User: The target is the DUF2283 domain-containing protein from Mycobacteriaceae, and the binder is a 63-residue minibinder.
Target sequence: MTRARIEVDHSARAAYIDLGTESRGVASTVEVSPTINVDLDEFGMAVGVELLSLSLRSLPLADLWAKCHFRDEHAALIEENLPAILELLAGGQVSSATQGETSSVGGFQLA
Starting binder: SEAFRELLEAARTLPLGEYLIAVNRYLRRFARENGLSREEYQEFRAENVDRLEALYRRIRAAQ

In silico complex, binder last:
């Protein structure tokens, strides 16, 4: 039904990984690092990851897994797509910025 | 406001990277206090993040 996806907004200098859950929304948020937040549902399970910098060259996966409850399938999707995620943050590289297009949003489905 | 005064002090004293972290916290606090949806918060960031970096540069240039 719902699929995990990532969206970047270069004007906001932010990206969001939506894990495609049928959750009833975000009940709380955990700051994993100064630029990375994880949104949790009412059961404490991760439903999304907020990235507040497009300059990230890696994600602290060990910290993410240690601090937050992710379903194994969601953790695997993030790990499998990590190179593509980082490339998206870099703007497929600065090419999105050089486009001059008003749409500063990009994204893809992780699964 | 008190939060904005703290952000201005961060602009005077911190390197840009640390200041942008303070901006992230400022904008998220504002969004939470005003009940912004995720989409409203993202649009609020898009309207403000460049402007707050420009403010940093103006403050540092005046020192």
All structures and outcomes discussed here are computed estimates, not measurements, and only experiments could confirm them. The first variant carries N to I at position 24, in the binder's helix 2. What happens?

Advisor: The modelled interface deteriorates sharply, so the starting design remains the running best. There, binder N24 packs against the target's L52. With I24 the model no longer places the residue reliably, so no replacement contact can be read. Isoleucine is greasy where asparagine is polar, and that loss of polarity may be what the site tolerates poorly.

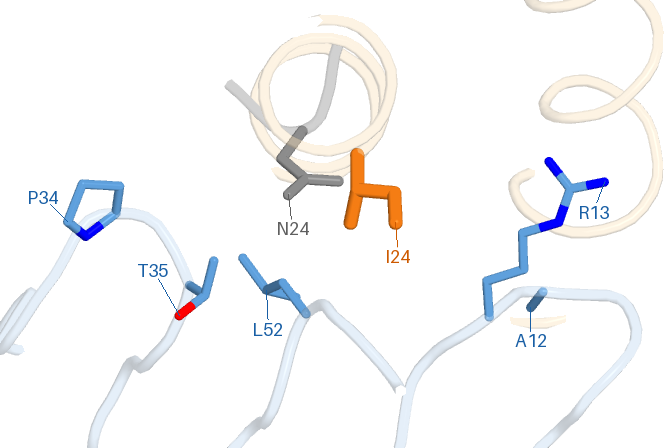
N to I at position 24, with the old side chain gray, the new one orange and target residues including L52 and P34 blue. In every panel, a dashed line is a polar contact in that particular model; a bond that most other predictions lack is treated as absent in the text.

User: Next, L to Q at position 20, also in helix 2?

Advisor: The modelled interface is essentially unchanged, and the mutation is not carried forward. L20 makes only slight contact with the target's R13, and Q20 has no lasting contact at all. Elsewhere, binder R45 picks up packing on the target's A14. With so little resting on L20, swapping a greasy side chain for a polar one probably costs little.

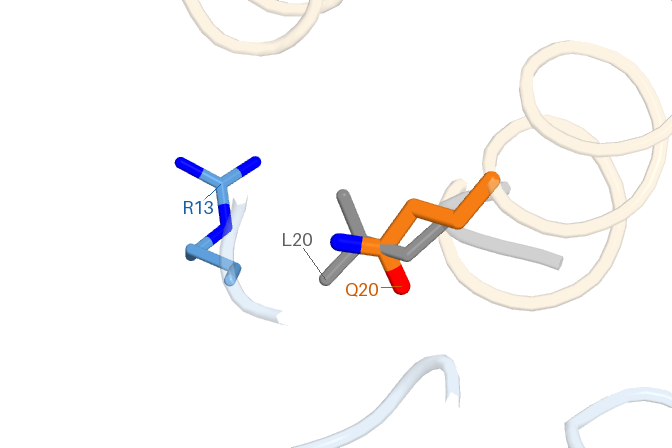
L to Q at position 20, shown with the target's R13.

User: Now two mutations together in helix 3: R to S at position 38 and Y to R at position 41.

Advisor: This pair makes the modelled interface deteriorate sharply. In the running best, R38 packs on the target's Y16 and Y41 on its E50. Neither new residue is placed with any certainty. Serine is much smaller than arginine and uncharged, which may leave Y16 poorly covered, but the variant cannot say which mutation does the harm.

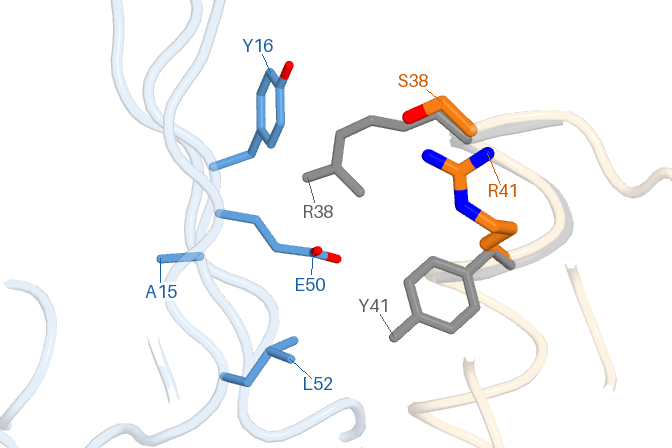
R to S at position 38 and Y to R at position 41, laid onto the earlier design's pose, with the target's Y16 and E50.

User: What about R to K at position 45, in helix 3?

Advisor: It is rejected: the modelled interface deteriorates sharply. R45 hydrogen-bonds to the backbone of the target's A12 and packs on A12 and L52. K45 has no dependable predicted position. Lysine keeps the positive charge, so charge alone does not seem to be enough here; arginine's larger, flat end group may matter.

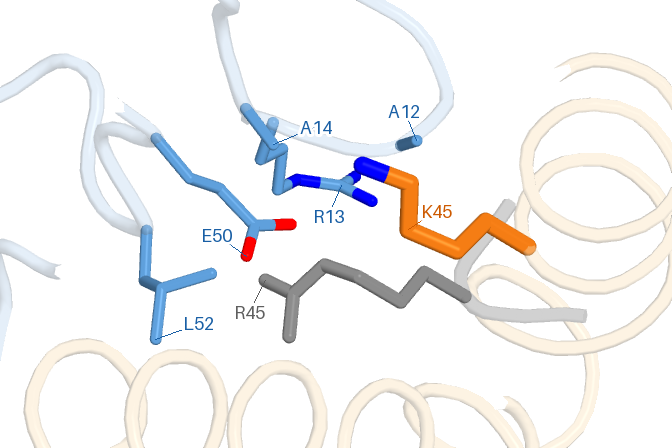
R to K at position 45, with the target's A12 and L52 among the residues drawn.

User: Then R to A at position 38 with E to M at position 53, both in helix 3?

Advisor: Again the modelled interface deteriorates sharply, and the starting design stays in place. R38's packing on the target's Y16 and E53's salt bridge with its R13 can no longer be traced with confidence. Alanine is small and methionine uncharged, so both mutations plausibly remove something useful, though their effects are not separated.

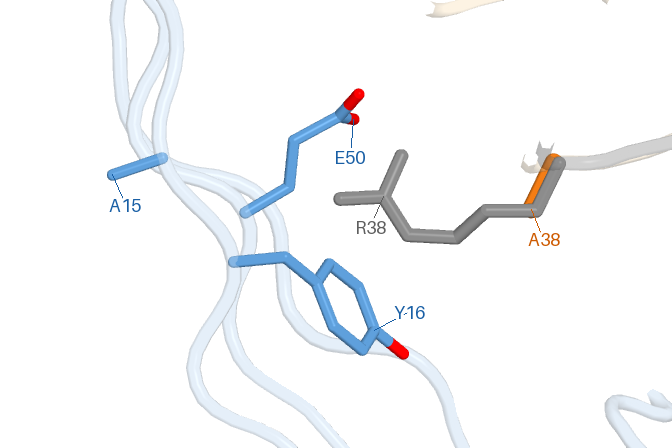
R to A at position 38, laid onto the earlier design's pose, with the target's Y16 and E50.

User: Back to position 20 in helix 2, this time L to I.

Advisor: The modelled interface deteriorates sharply, even though I20 packs on the target's R13 more firmly than L20 does. The cost appears elsewhere. Binder I21 trades the target's P34 for S53, Q42 loses its packing on D9, and R45 loses its hydrogen bond to the backbone of A12. N24 and R25 gain hydrogen bonds to the backbones of A12 and P34, apparently without making up for those losses.

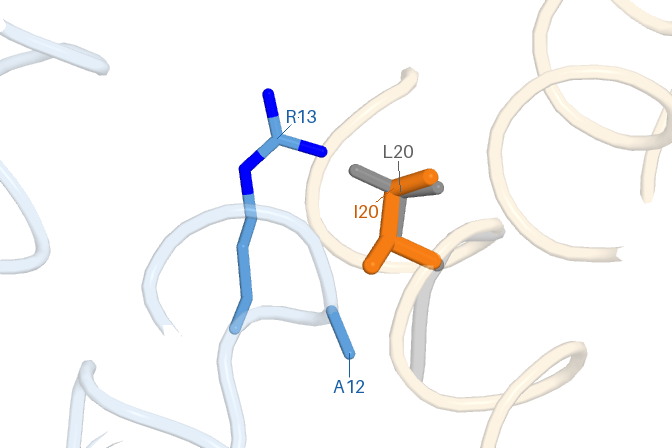
L to I at position 20, with the old binder laid onto the new pose, beside the target's A12 and R13.

User: How does R to Y at position 38 do by itself?

Advisor: The modelled interface deteriorates sharply, and here one mutation alone is responsible. R38 packs on the target's Y16, whereas Y38 cannot be placed reliably. Tyrosine is large and aromatic but uncharged, so bulk does not appear to replace arginine's positive charge.

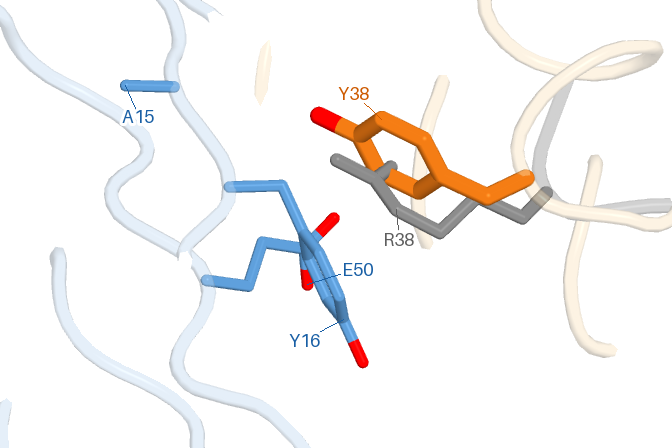
R to Y at position 38, with the target's Y16 and E50 among the residues drawn.

User: And V to I at position 49 with E to T at position 53, in helix 3?

Advisor: The modelled interface deteriorates, though less severely than in the sharpest failures. The binder shifts: I49 packs on the target's S11 and A12 instead of R13, and T53 keeps no steady contact where E53 had a salt bridge with R13. Q42's packing on D9 and R45's hydrogen bond to the A12 backbone also go. Losing the negative charge at 53 may contribute, but the two mutations cannot be told apart.

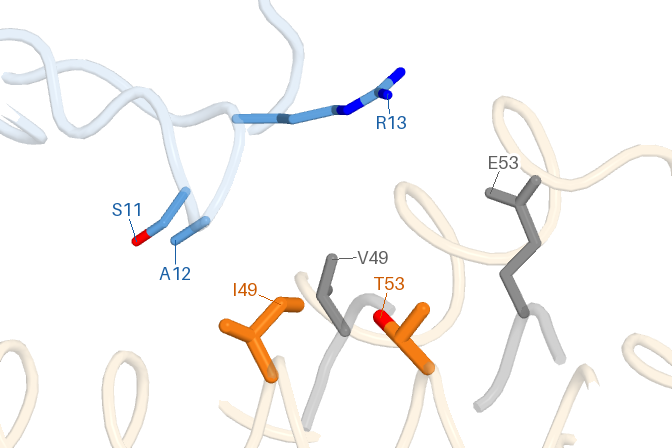
V to I at position 49 and E to T at position 53, with the target's S11, A12 and R13.

User: Position 45 again, now R to I?

Advisor: That variant is set aside, as the modelled interface deteriorates sharply. The hydrogen bond to the A12 backbone and the packing on the target's A12 and L52 give way to a residue the model cannot settle. Isoleucine is nonpolar, so it cannot offer a side-chain hydrogen bond in arginine's place.

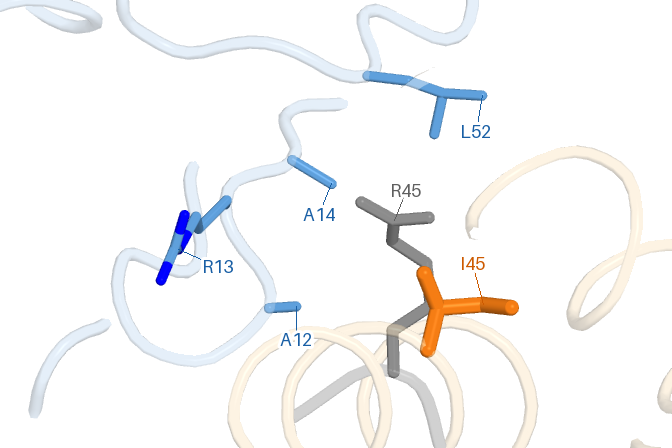
R to I at position 45, laid onto the earlier design's pose, with the target's A12 and L52 among the residues drawn.

User: Consider A to N at position 46 and D to E at position 50, both in helix 3.

Advisor: The modelled interface deteriorates. A46 packs on the target's S11 and A12, while N46 only grazes them and D9. D50 has a salt bridge with R13, and E50 holds no steady contact despite keeping the negative charge. The pose shifts too, costing R45's hydrogen bond to the A12 backbone. Asparagine's greater size may disturb a close fit, but the pair leaves that unproven.

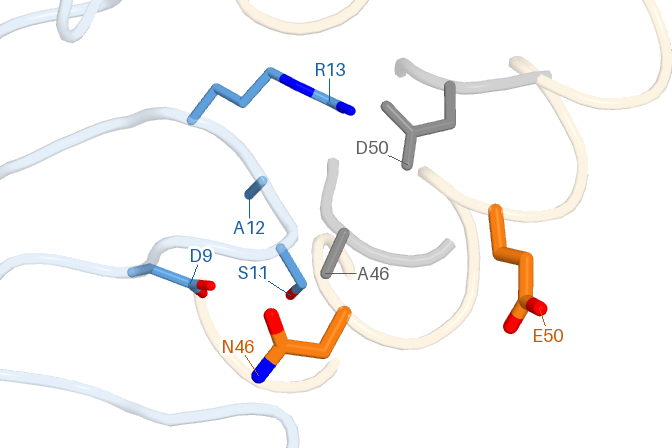
A to N at position 46 and D to E at position 50, with the target's D9, S11, A12 and R13.

User: Would V to D at position 49 fare differently?

Advisor: The modelled interface deteriorates sharply. V49 packs on the target's R13, and D49 has no trustworthy placement. An acid near R13 might sound attractive, but the swap also gives up a nonpolar side chain, and the opposite charge evidently does not compensate in the prediction.

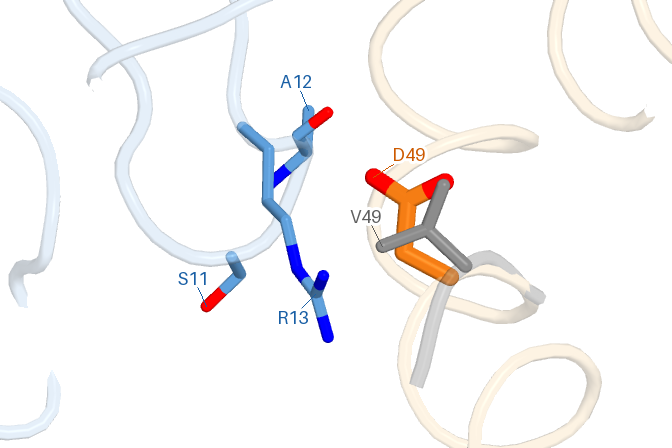
V to D at position 49, laid onto the earlier design's pose, with the target's S11, A12 and R13.

User: Now V to I at position 49 with E to D at position 53.

Advisor: The modelled interface deteriorates, so neither mutation is kept. Yet the local contacts look sound: I49 packs on the target's A12 and R13, and D53 both packs on R13 and retains the salt bridge. These contacts do not explain the decline.

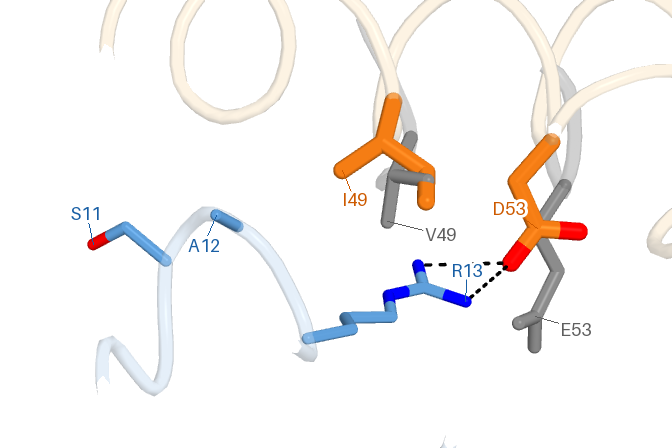
V to I at position 49 and E to D at position 53, with the target's S11, A12 and R13.

User: In helix 2, what do N to F at position 24 and R to L at position 28 do together?

Advisor: The modelled interface deteriorates sharply. N24 packs on the target's L52, while R28 hydrogen-bonds to T29 and forms salt bridges with D39 and E50. Both replacements lack a reliable position. Leucine has no charge to offer those acids, a likely part of the loss, although phenylalanine's share is unknown.

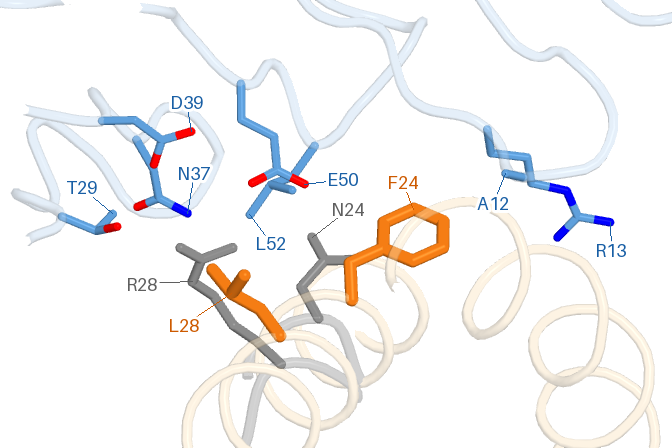
N to F at position 24 and R to L at position 28, with the target's L52, T29, D39 and E50 among the residues drawn.

User: And R to E at position 45?

Advisor: The modelled interface deteriorates sharply, leaving the running best untouched. R45's hydrogen bond to the A12 backbone and its packing on the target's A12 and L52 have no confident successor. Glutamate reverses the charge, which may suit a site near the target's E50 badly.

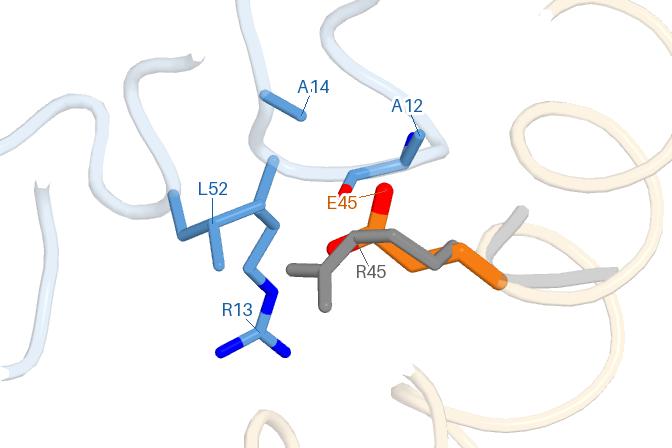
R to E at position 45, laid onto the earlier design's pose, with the target's A12 and L52 among the residues drawn.

User: Next, R to Y at position 38 combined with V to S at position 49.

Advisor: The modelled interface deteriorates sharply. R38's packing on the target's Y16 and V49's on R13 are both replaced by uncertain placements. Since R to Y at position 38 is sharply harmful by itself, it probably accounts for much of this; the effect of the smaller, polar serine stays unresolved.

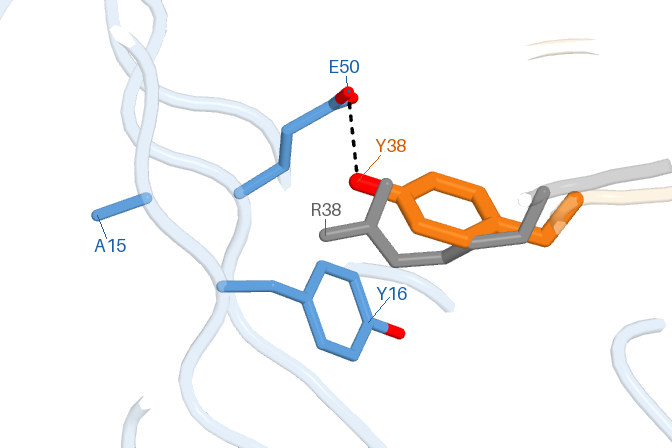
R to Y at position 38, with the target's Y16 and E50 among the residues drawn.

User: What does A to K at position 46 do?

Advisor: The modelled interface deteriorates, despite an apparent gain. K46 still packs on the target's S11 and A12 and adds a salt bridge with D9, but neighbouring Q42 loses its packing on D9. One possibility is that the longer, charged side chain crowds Q42 out.

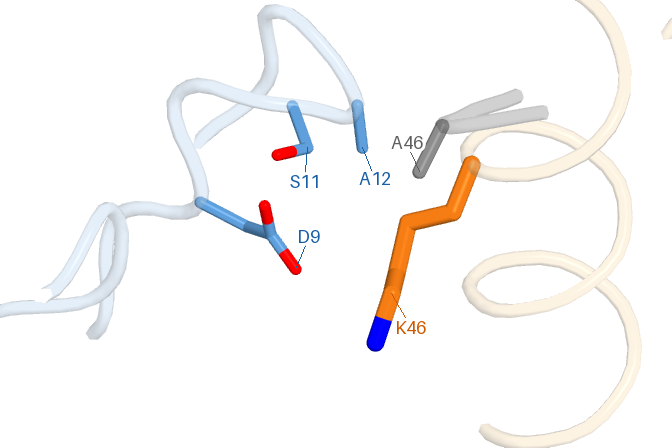
A to K at position 46, with the target's D9, S11 and A12.

User: And Q to R at position 42, in helix 3?

Advisor: The modelled interface improves greatly, so R42 is carried forward in a new running best. Q42 packs on the target's D9; R42 keeps that packing and adds a salt bridge with the same residue. Pairing a positive side chain with an acid is a natural explanation.

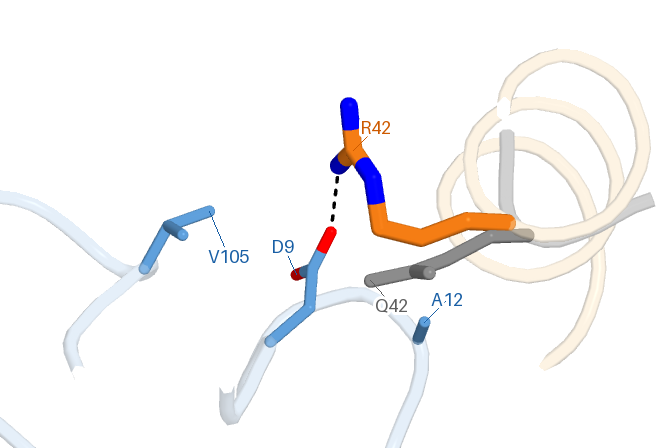
Q to R at position 42, with the target's D9, A12 and V105.

User: On top of R42, try Y to R at position 41 and E to R at position 43.

Advisor: The modelled interface improves again, clearly, and both mutations join R42 in the running best. Y41 packs on and hydrogen-bonds to the target's E50; R41 instead forms salt bridges with D39 and E50, a sensible charge match. R43, like E43, has no steady contact, so its contribution is unclear. Nearby, R28 gives up its salt bridge with D39, and R45 gains a hydrogen bond to the L52 backbone.

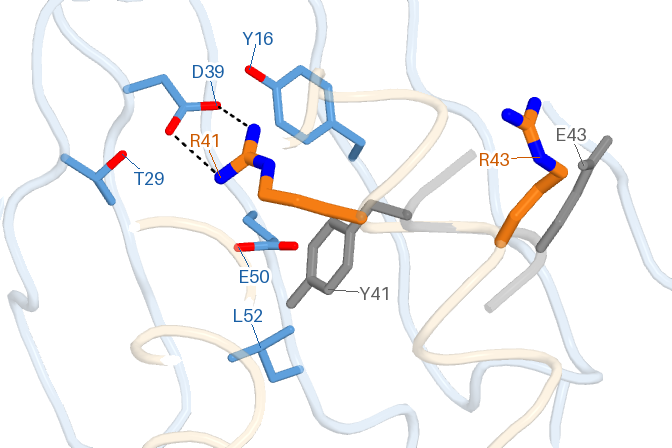
Y to R at position 41 and E to R at position 43, with the target's D39, E50, T29, Y16 and L52.

User: Which design finishes best, and what does this target want from a binder?

Advisor: The last variant does, with R41, R42 and R43; its modelled interface is far better than the starting design's.
Final binder: SEAFRELLEAARTLPLGEYLIAVNRYLRRFARENGLSREERRRFRAENVDRLEALYRRIRAAQ

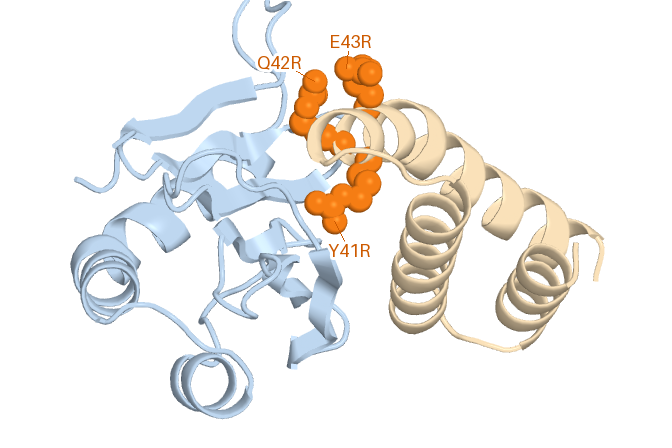
The whole final complex, with the target pale blue, the binder pale orange and the side chains that differ from the start as orange spheres.

The predictions favor positive side chains facing the target's acids. R42 meets D9, the clearest single gain, and R41 meets D39 and E50, though it was helpful only alongside R43 and was part of a failed pair with S38. In the final model R28 pairs with E31 and R25 does the same, so keeping both charges looks prudent.

Arginine itself seems to be needed at 45, where lysine, isoleucine and glutamate all fail sharply, and at 38, where tyrosine fails alone and the smaller serine and alanine fail in pairs. In the final model R38 packs on Y16 and pairs with D18.

Around the target's R13, the acids D50 and E53 are worth keeping, although their replacements were only tested in pairs. Between them, V49 is best left as a modest nonpolar residue: aspartate fails alone, while isoleucine and serine were tested only in company. A46 should stay small, since lysine is worse there even with a new salt bridge.

In helix 2, N24 is best kept polar, as isoleucine fails alone. Position 20 accepts glutamine but not isoleucine, so a mutation with little direct contact can still upset the predicted fit. Above all, avoid trading the arginines at 38 and 45 for other side chains, and do not judge a mutation by one new contact if its neighbours lose theirs.